# Nanobody substitutions against a globin family protein

The site on this globin family profile domain-containing protein posed a problem of mixed chemistry. Its helices and an adjoining loop set acidic side chains among leucines and alanines, so a binder had to cover nonpolar surface while accommodating carboxylates, which are costly to strip of water.

Target sequence: MKLSDLLSIHESLELAAERVDDLVPLVYERFFALRPDARALFGNDALGRGRMFNETLTMILECTQEVGYLEGIVEREVGDHREYGATLSMYESYFEAVVQAMQDAVGESWTPSHEESWRRQLKHLMSIVARHAQIADGPLNH

Starting nanobody (VHH), 113 residues: QVQLVESGGGLVQPGRSLRLSCAASGYDISLKPMAWYRQAPGKQRELVASIISKGRTRYADSVKGRFTISRDNGKNTVYLQMNSLKPEDTAVYYCNVKWLDYWGQGTQVTVSS

Modelled complex:
Amino acid sequence: MKLSDLLSIHESLELAAERVDDLVPLVYERFFALRPDARALFGNDALGRGRMFNETLTMILECTQEVGYLEGIVEREVGDHREYGATLSMYESYFEAVVQAMQDAVGESWTPSHEESWRRQLKHLMSIVARHAQIADGPLNH
Amino acid sequence: QVQLVESGGGLVQPGRSLRLSCAASGYDISLKPMAWYRQAPGKQRELVASIISKGRTRYADSVKGRFTISRDNGKNTVYLQMNSLKPEDTAVYYCNVKWLDYWGQGTQVTVSS
Repeated sequence: MKLSDLLSIHESLELAAERVDDLVPLVYERFFALRPDARALFGNDALGRGRMFNETLTMILECTQEVGYLEGIVEREVGDHREYGATLSMYESYFEAVVQAMQDAVGESWTPSHEESWRRQLKHLMSIVARHAQIADGPLNH
Repeated sequence: QVQLVESGGGLVQPGRSLRLSCAASGYDISLKPMAWYRQAPGKQRELVASIISKGRTRYADSVKGRFTISRDNGKNTVYLQMNSLKPEDTAVYYCNVKWLDYWGQGTQVTVSS
């Protein structure tokens, strides 16, 4: 991860902390708009939603590979009947919601540099969660 | 390894004060937004106060004017001064590196006559 990406993401998170109390409602409002089916799966689990968001940001900023609460996407998709591509699509929608929520919170101060840095880091995170989704769905190694 | 350790909770009478401390180790908080949350039995965890690295603060409406968040970056510590405590403030109070999955274990505050 480039230092410039780290600094850009930290700047946007400081701006968000100054302007909103909680990013989680913003993230999940965007997520449910992109994926209405996720509302039934996640809508009644406020603790899980909060921890999943906190884990996502911790993984981005600290470069960790631990995916505790993010595995909940796989679990809630009822893995035995879901294709690997459909599971990845749910993660992609969640990460898109994170970018949109950050842009909502930062508002007028959101820059192309913020956008590029966030999207690069979330693309990297996609590779981590895709590996865990493949493991959780059994021997899907093709 | 990152640790956040809250202290300063206890049982107090309404109208009294407490000062909570959150000492961080394994993580430098000096450039990070920090927050206090609380969770009462049977309720969702809620934001109490936050402070950004430059010192600007935010407060829940229910605690404005009574609680003050502050930081001492030299001690890698965040504080919550809680004045004019009410029974409604009874909760476990948690320190958090804002937005991240770094939480303390919590300290119990009980306000009761």

Residues are numbered sequentially along each chain, not by an antibody scheme. All structures and outcomes here were computed, with a model's rating of the interface standing in for any measurement of binding. Each step altered the parent sequence, meaning the best design up to that point, and was compared with it.

## 1. Arg58 to Leu

Changing Arg58 to Leu in CDR2 was predicted to make binding much weaker. The arginine had formed a salt bridge with target Asp21, hydrogen-bonded to the backbone of target Glu18 and lain against Glu18 and Val20. Leucine only grazed the target's Ala17 and Val20. With no charge or side-chain donor, it could replace neither polar interaction, which probably explained the loss.

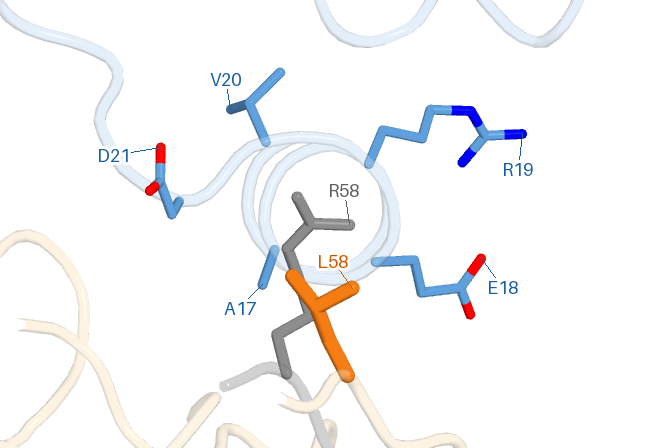
Arg58 to Leu beside target Glu18, Val20 and Asp21, with the old side chain gray, the new one orange and target residues blue. These views use one predicted model apiece and draw its polar contacts as dashes; a bond that most other predictions lack is treated as absent in the text.

## 2. Ile52 to Ala

Ile52 to Ala, also in CDR2, was far inferior by the score. Isoleucine had rested on the target's Ala17 and Glu18, and without it the model could not place the nanobody reliably. A lone methyl group was presumably too small to cover that patch of helix.

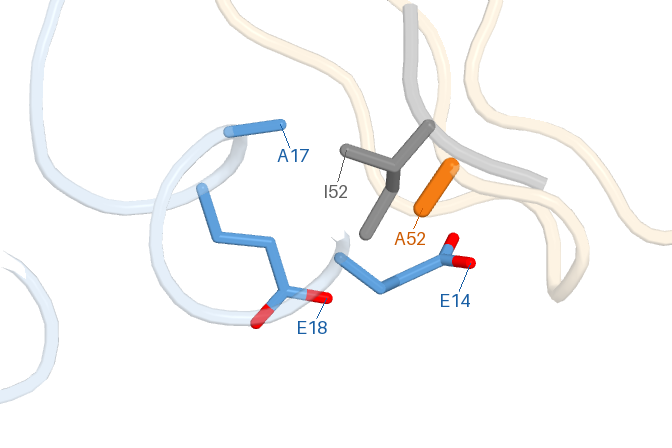
Ile52 to Ala near target Glu14, Ala17 and Glu18.

## 3. Trp99 to Asn

The CDR3 substitution Trp99 to Asn was predicted to be very harmful. Tryptophan had nestled among target Leu13, Ala16, Ala17, Val20, Asp22, Leu23 and Leu57. It had also hydrogen-bonded to the backbone of target Leu13 and, through its own backbone, to target Asn54. The variant had no dependable binding mode, likely because a small amide could not fill this largely nonpolar pocket.

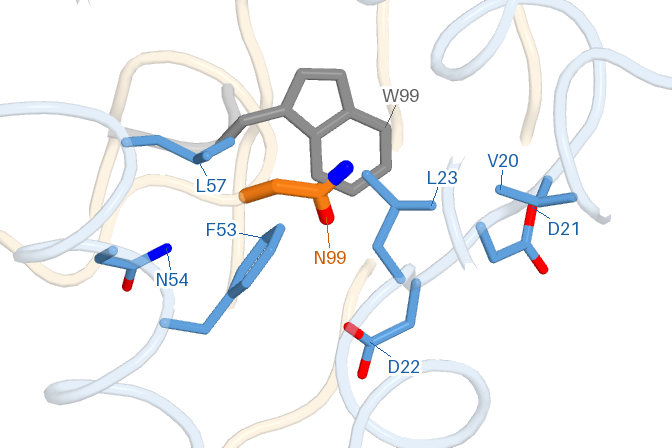
Trp99 to Asn, overlaid on the parent's pose, with target Val20, Leu23, Phe53, Asn54 and Leu57.

## 4. Ser50 to Met and Trp99 to Glu

With Ser50 to Met in CDR2 and Trp99 to Glu in CDR3, the nanobody was predicted to bind far more weakly. Serine had only brushed target Ala17, whereas tryptophan had filled the pocket, and the variant's placement was uncertain. Putting a carboxylate among leucines was a plausible cause, although the effect of methionine could not be separated from it.

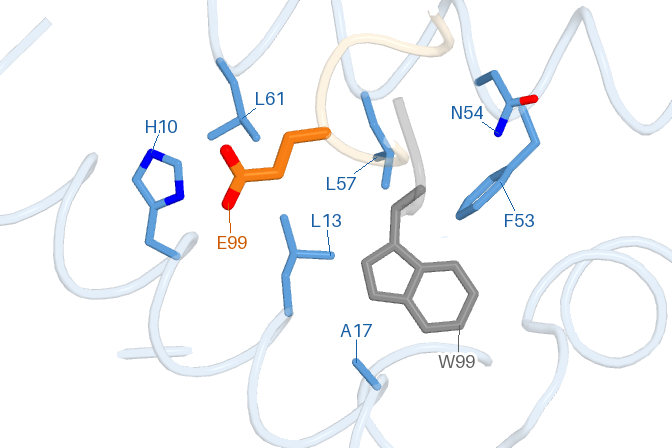
Trp99 to Glu, overlaid on the parent's pose, with target Leu13, Ala17, Phe53 and Leu57.

## 5. Tyr102 to His

By the score, Tyr102 to His in CDR3 was greatly inferior. The tyrosine had lain across target Thr58 and Glu62, while histidine yielded no trustworthy complex. Its smaller, more polar ring may have covered too little of this helix.

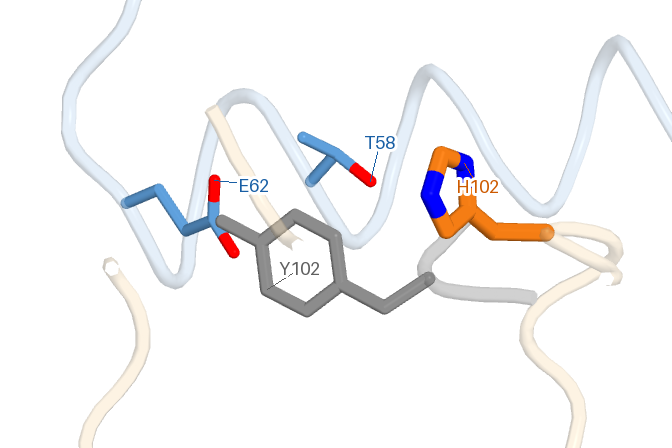
Tyr102 to His beside target Thr58 and Glu62.

## 6. Ser53 to Gly

Much weaker binding was predicted for Ser53 to Gly in CDR2. The serine had hydrogen-bonded to target Glu14 through both its backbone and its hydroxyl. Glycine removed the hydroxyl and may also have loosened the loop, and the model no longer settled on an arrangement.

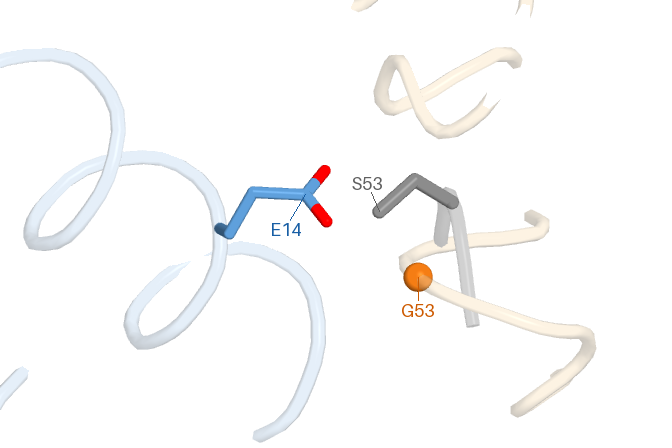
Ser53 to Gly, overlaid on the parent's pose, with target Glu14.

## 7. Arg56 to Ser and Lys98 to Thr

Arg56 to Ser in CDR2, together with Lys98 to Thr in CDR3, was predicted to be severely harmful. Arginine had made a salt bridge with target Glu18, and lysine a hydrogen bond to the backbone of target Asp21. The variant could not be positioned with confidence. Both substitutions shortened a side chain and removed a positive charge near acidic residues, so either might have been responsible.

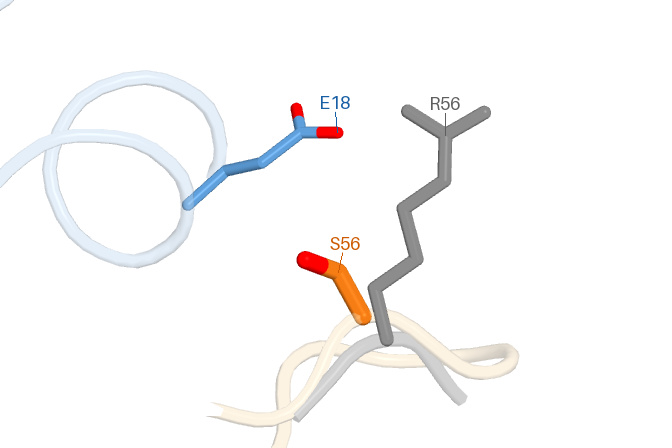
Arg56 to Ser, overlaid on the parent's pose, with target Glu18.

## 8. Pro33 to Lys

In CDR1, Pro33 to Lys proved far inferior by the score. Proline had sat against target Glu14 and Ala17, and lysine left the binding geometry unresolved. A positive charge might have seemed suited to the nearby glutamates, but the compact, rigid ring apparently mattered more.

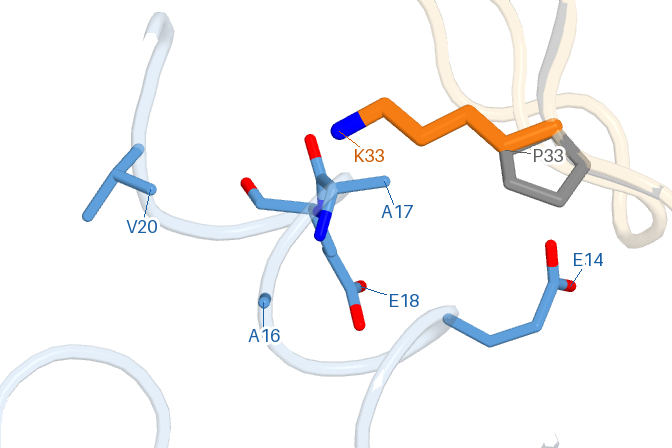
Pro33 to Lys, overlaid on the parent's pose, with target Glu14, Ala17 and Glu18.

## 9. Ile52 to Thr

The variant carrying Ile52 to Thr in CDR2 was predicted to bind more tightly. Threonine kept the contacts with target Ala17 and Glu18, although the binder's Arg56 lost its salt bridge to that glutamate. The contacts alone did not explain the gain. Unlike alanine, threonine retained isoleucine's branched shape, and its hydroxyl may have suited the acidic surroundings. This variant became the parent sequence.

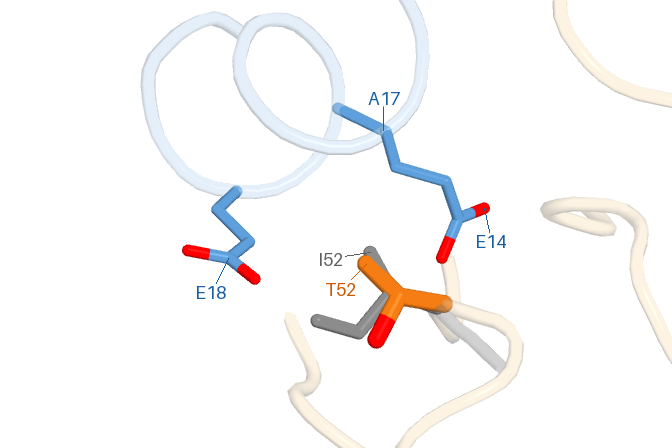
Ile52 to Thr near target Glu14, Ala17 and Glu18.

## 10. Arg58 to Gln

Arg58 to Gln in CDR2 was predicted to do considerable harm. Arginine had engaged the target's Glu18 backbone, Val20 and Asp21, whereas glutamine gave no reliable placement. Glutamine could donate hydrogen bonds but was shorter and neutral. Taken with the leucine result, this suggested that the position needed arginine's reach, its charge or both.

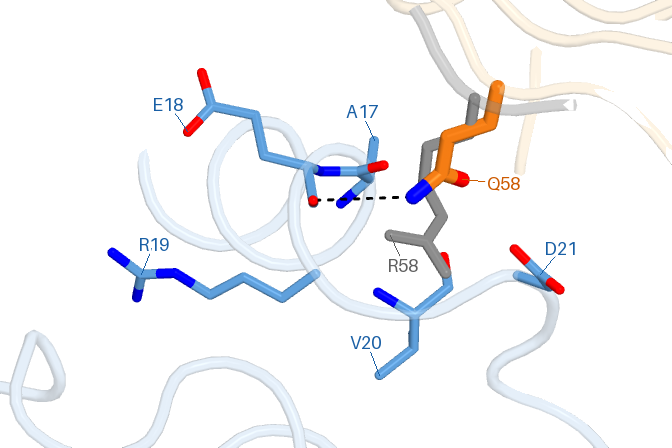
Arg58 to Gln beside target Glu18, Val20 and Asp21.

## 11. Pro33 to Arg

The nanobody was predicted to bind much more weakly after Pro33 to Arg in CDR1. Proline's fit against target Glu14 and Ala17 gave way to an uncertain complex. As with lysine, a long basic side chain may have crowded the helix, or the loop may have depended on proline for its shape.

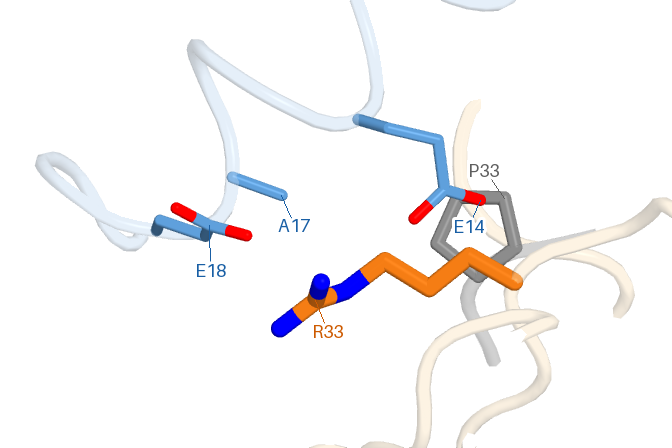
Pro33 to Arg near target Glu14, Ala17 and Glu18.

## 12. Trp99 to Tyr and Leu100 to Ser

Combining Trp99 to Tyr with Leu100 to Ser in CDR3 gave a design that was far inferior by the score. Tryptophan had occupied its pocket, which in this parent included target Phe53, and leucine had covered target Leu57 and Leu61. No convincing complex emerged. Tyrosine kept an aromatic ring but lacked the indole's size and NH, while serine gave up nonpolar surface; their separate effects remained unknown.

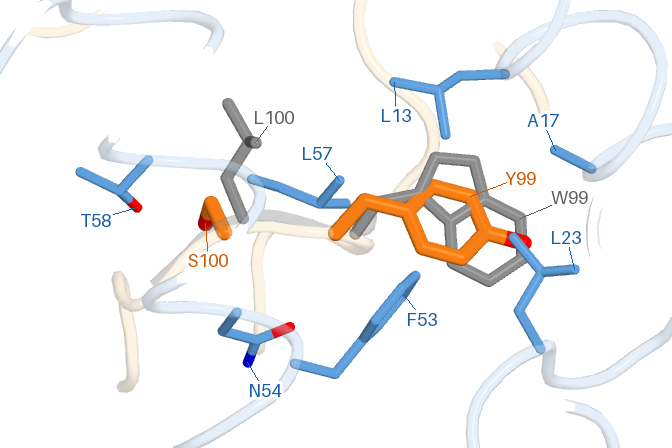
Trp99 to Tyr and Leu100 to Ser among target Leu13, Leu23, Phe53 and Leu57.

## 13. Lys98 to Ser

On its own, Lys98 to Ser in CDR3 was predicted to be highly harmful. Lysine had hydrogen-bonded to the backbone of target Asp21, and the variant lacked a well-defined position on the target. Serine was probably too short to span that gap. The similar shortening to threonine could therefore have accounted for the result of step 7.

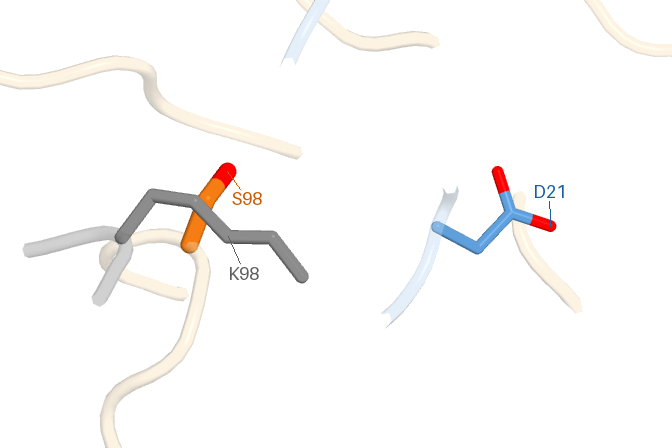
Lys98 to Ser beside target Asp21.

## 14. Ser50 to Asn and Arg56 to Thr

Tighter binding was predicted for Ser50 to Asn with Arg56 to Thr, both in CDR2. Where serine had scarcely reached target Ala17, asparagine hydrogen-bonded to its backbone. Threonine rested on target Glu18 as arginine had, the salt bridge having already gone in step 9. The binder's Pro33 lost contact with target Ala17. The new hydrogen bond was a plausible source of the gain, but neither substitution was tested alone. Both were carried forward.

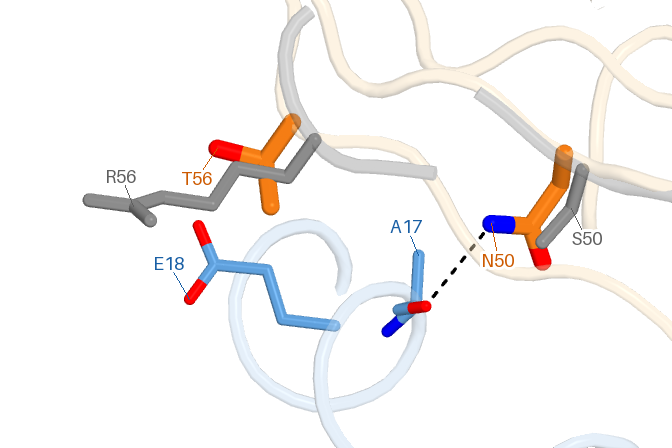
Ser50 to Asn and Arg56 to Thr beside target Ala17 and Glu18.

## 15. Asp101 to Lys

The CDR3 charge reversal Asp101 to Lys was superior by the score. Like aspartate, lysine touched target Asn54 and hydrogen-bonded through its backbone to target Thr58. It also lay along the target's Glu55 and Thr58 and formed a salt bridge with Glu55, so better charge matching was the likely benefit. Elsewhere, the binder's Tyr102 and Trp103 gained hydrogen bonds to target Glu62 and Asn54 respectively, while its Tyr27 stopped packing against Glu62. Lys101 joined the parent sequence.

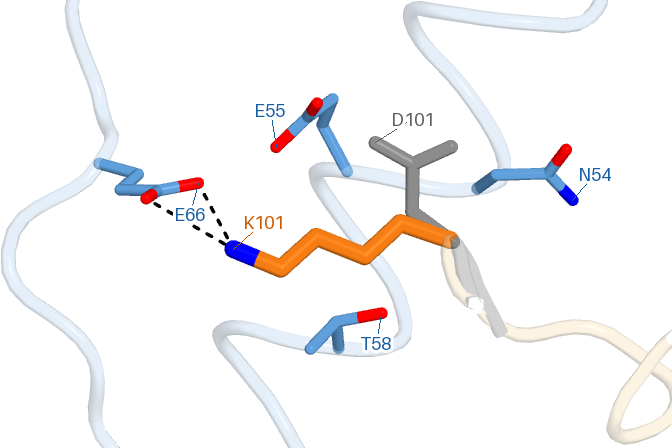
Asp101 to Lys with target Asn54, Glu55, Thr58 and Glu66.

## 16. Ser53 to Leu

Ser53 to Leu in CDR2 was predicted to weaken binding greatly. Serine had held target Glu14 through hydroxyl and backbone, and leucine left the model unsure of the complex. Since both a smaller and a larger replacement had fared badly, the missing hydroxyl was the simplest shared explanation.

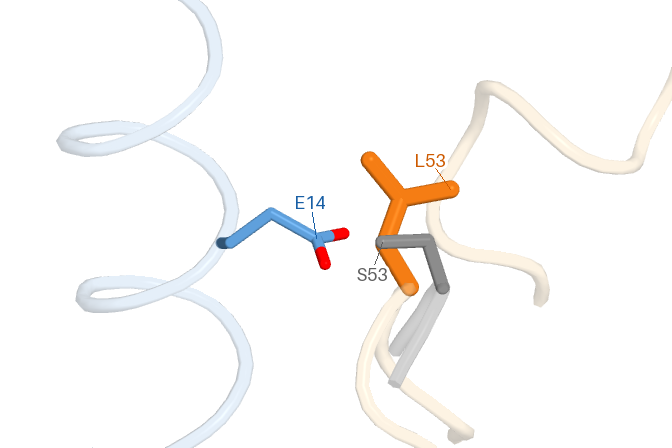
Ser53 to Leu, overlaid on the parent's pose, with target Glu14.

## The resulting design

The best design was that of step 15, carrying Ser50 to Asn, Ile52 to Thr, Arg56 to Thr and Asp101 to Lys. It was far superior to the starting nanobody by the score, and its interface was predicted with confidence.

Final sequence: QVQLVESGGGLVQPGRSLRLSCAASGYDISLKPMAWYRQAPGKQRELVANITSKGTTRYADSVKGRFTISRDNGKNTVYLQMNSLKPEDTAVYYCNVKWLKYWGQGTQVTVSS

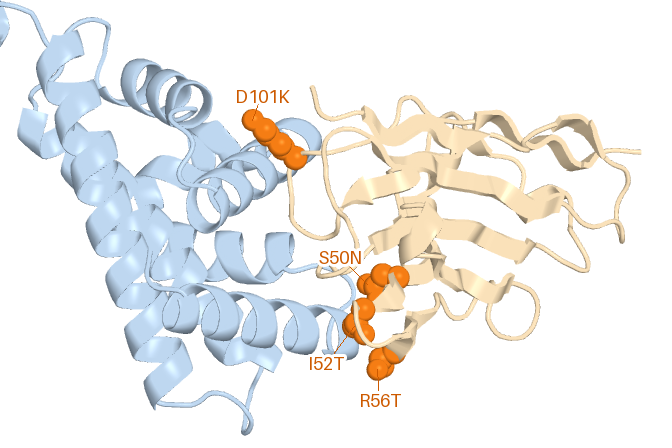
The whole final complex, with the target pale blue, the binder pale orange and side chains that differ from the start as orange spheres.

## What the target wanted from a binder

The predictions favored a nonpolar center built on CDR3. The binder's Trp99 filled the pocket around target Leu13, Leu23 and Phe53, and its Tyr102 covered target Thr58 and Glu62. Binder Leu100 lay between them, although it was never varied alone.

Around that center, they favored donors and positive charges in specific places. The binder's Ser53 offered a hydroxyl to target Glu14, its Arg58 and Lys98 reached the side chain and backbone of target Asp21, and its Lys101 paired with target Glu55. Near target Ala17 and Glu18, compact residues were preferred: proline at binder position 33, threonine at 52, and Asn50 with Thr56 as a pair.

The predictions argued against shrinking the binder's aromatic residues, cutting position 52 down to alanine, removing the Ser53 hydroxyl, or replacing Arg58 or Lys98 with shorter neutral residues. Lysine and arginine were also disfavored at binder position 33, so nearby acidic residues were not reason enough to add a positive charge.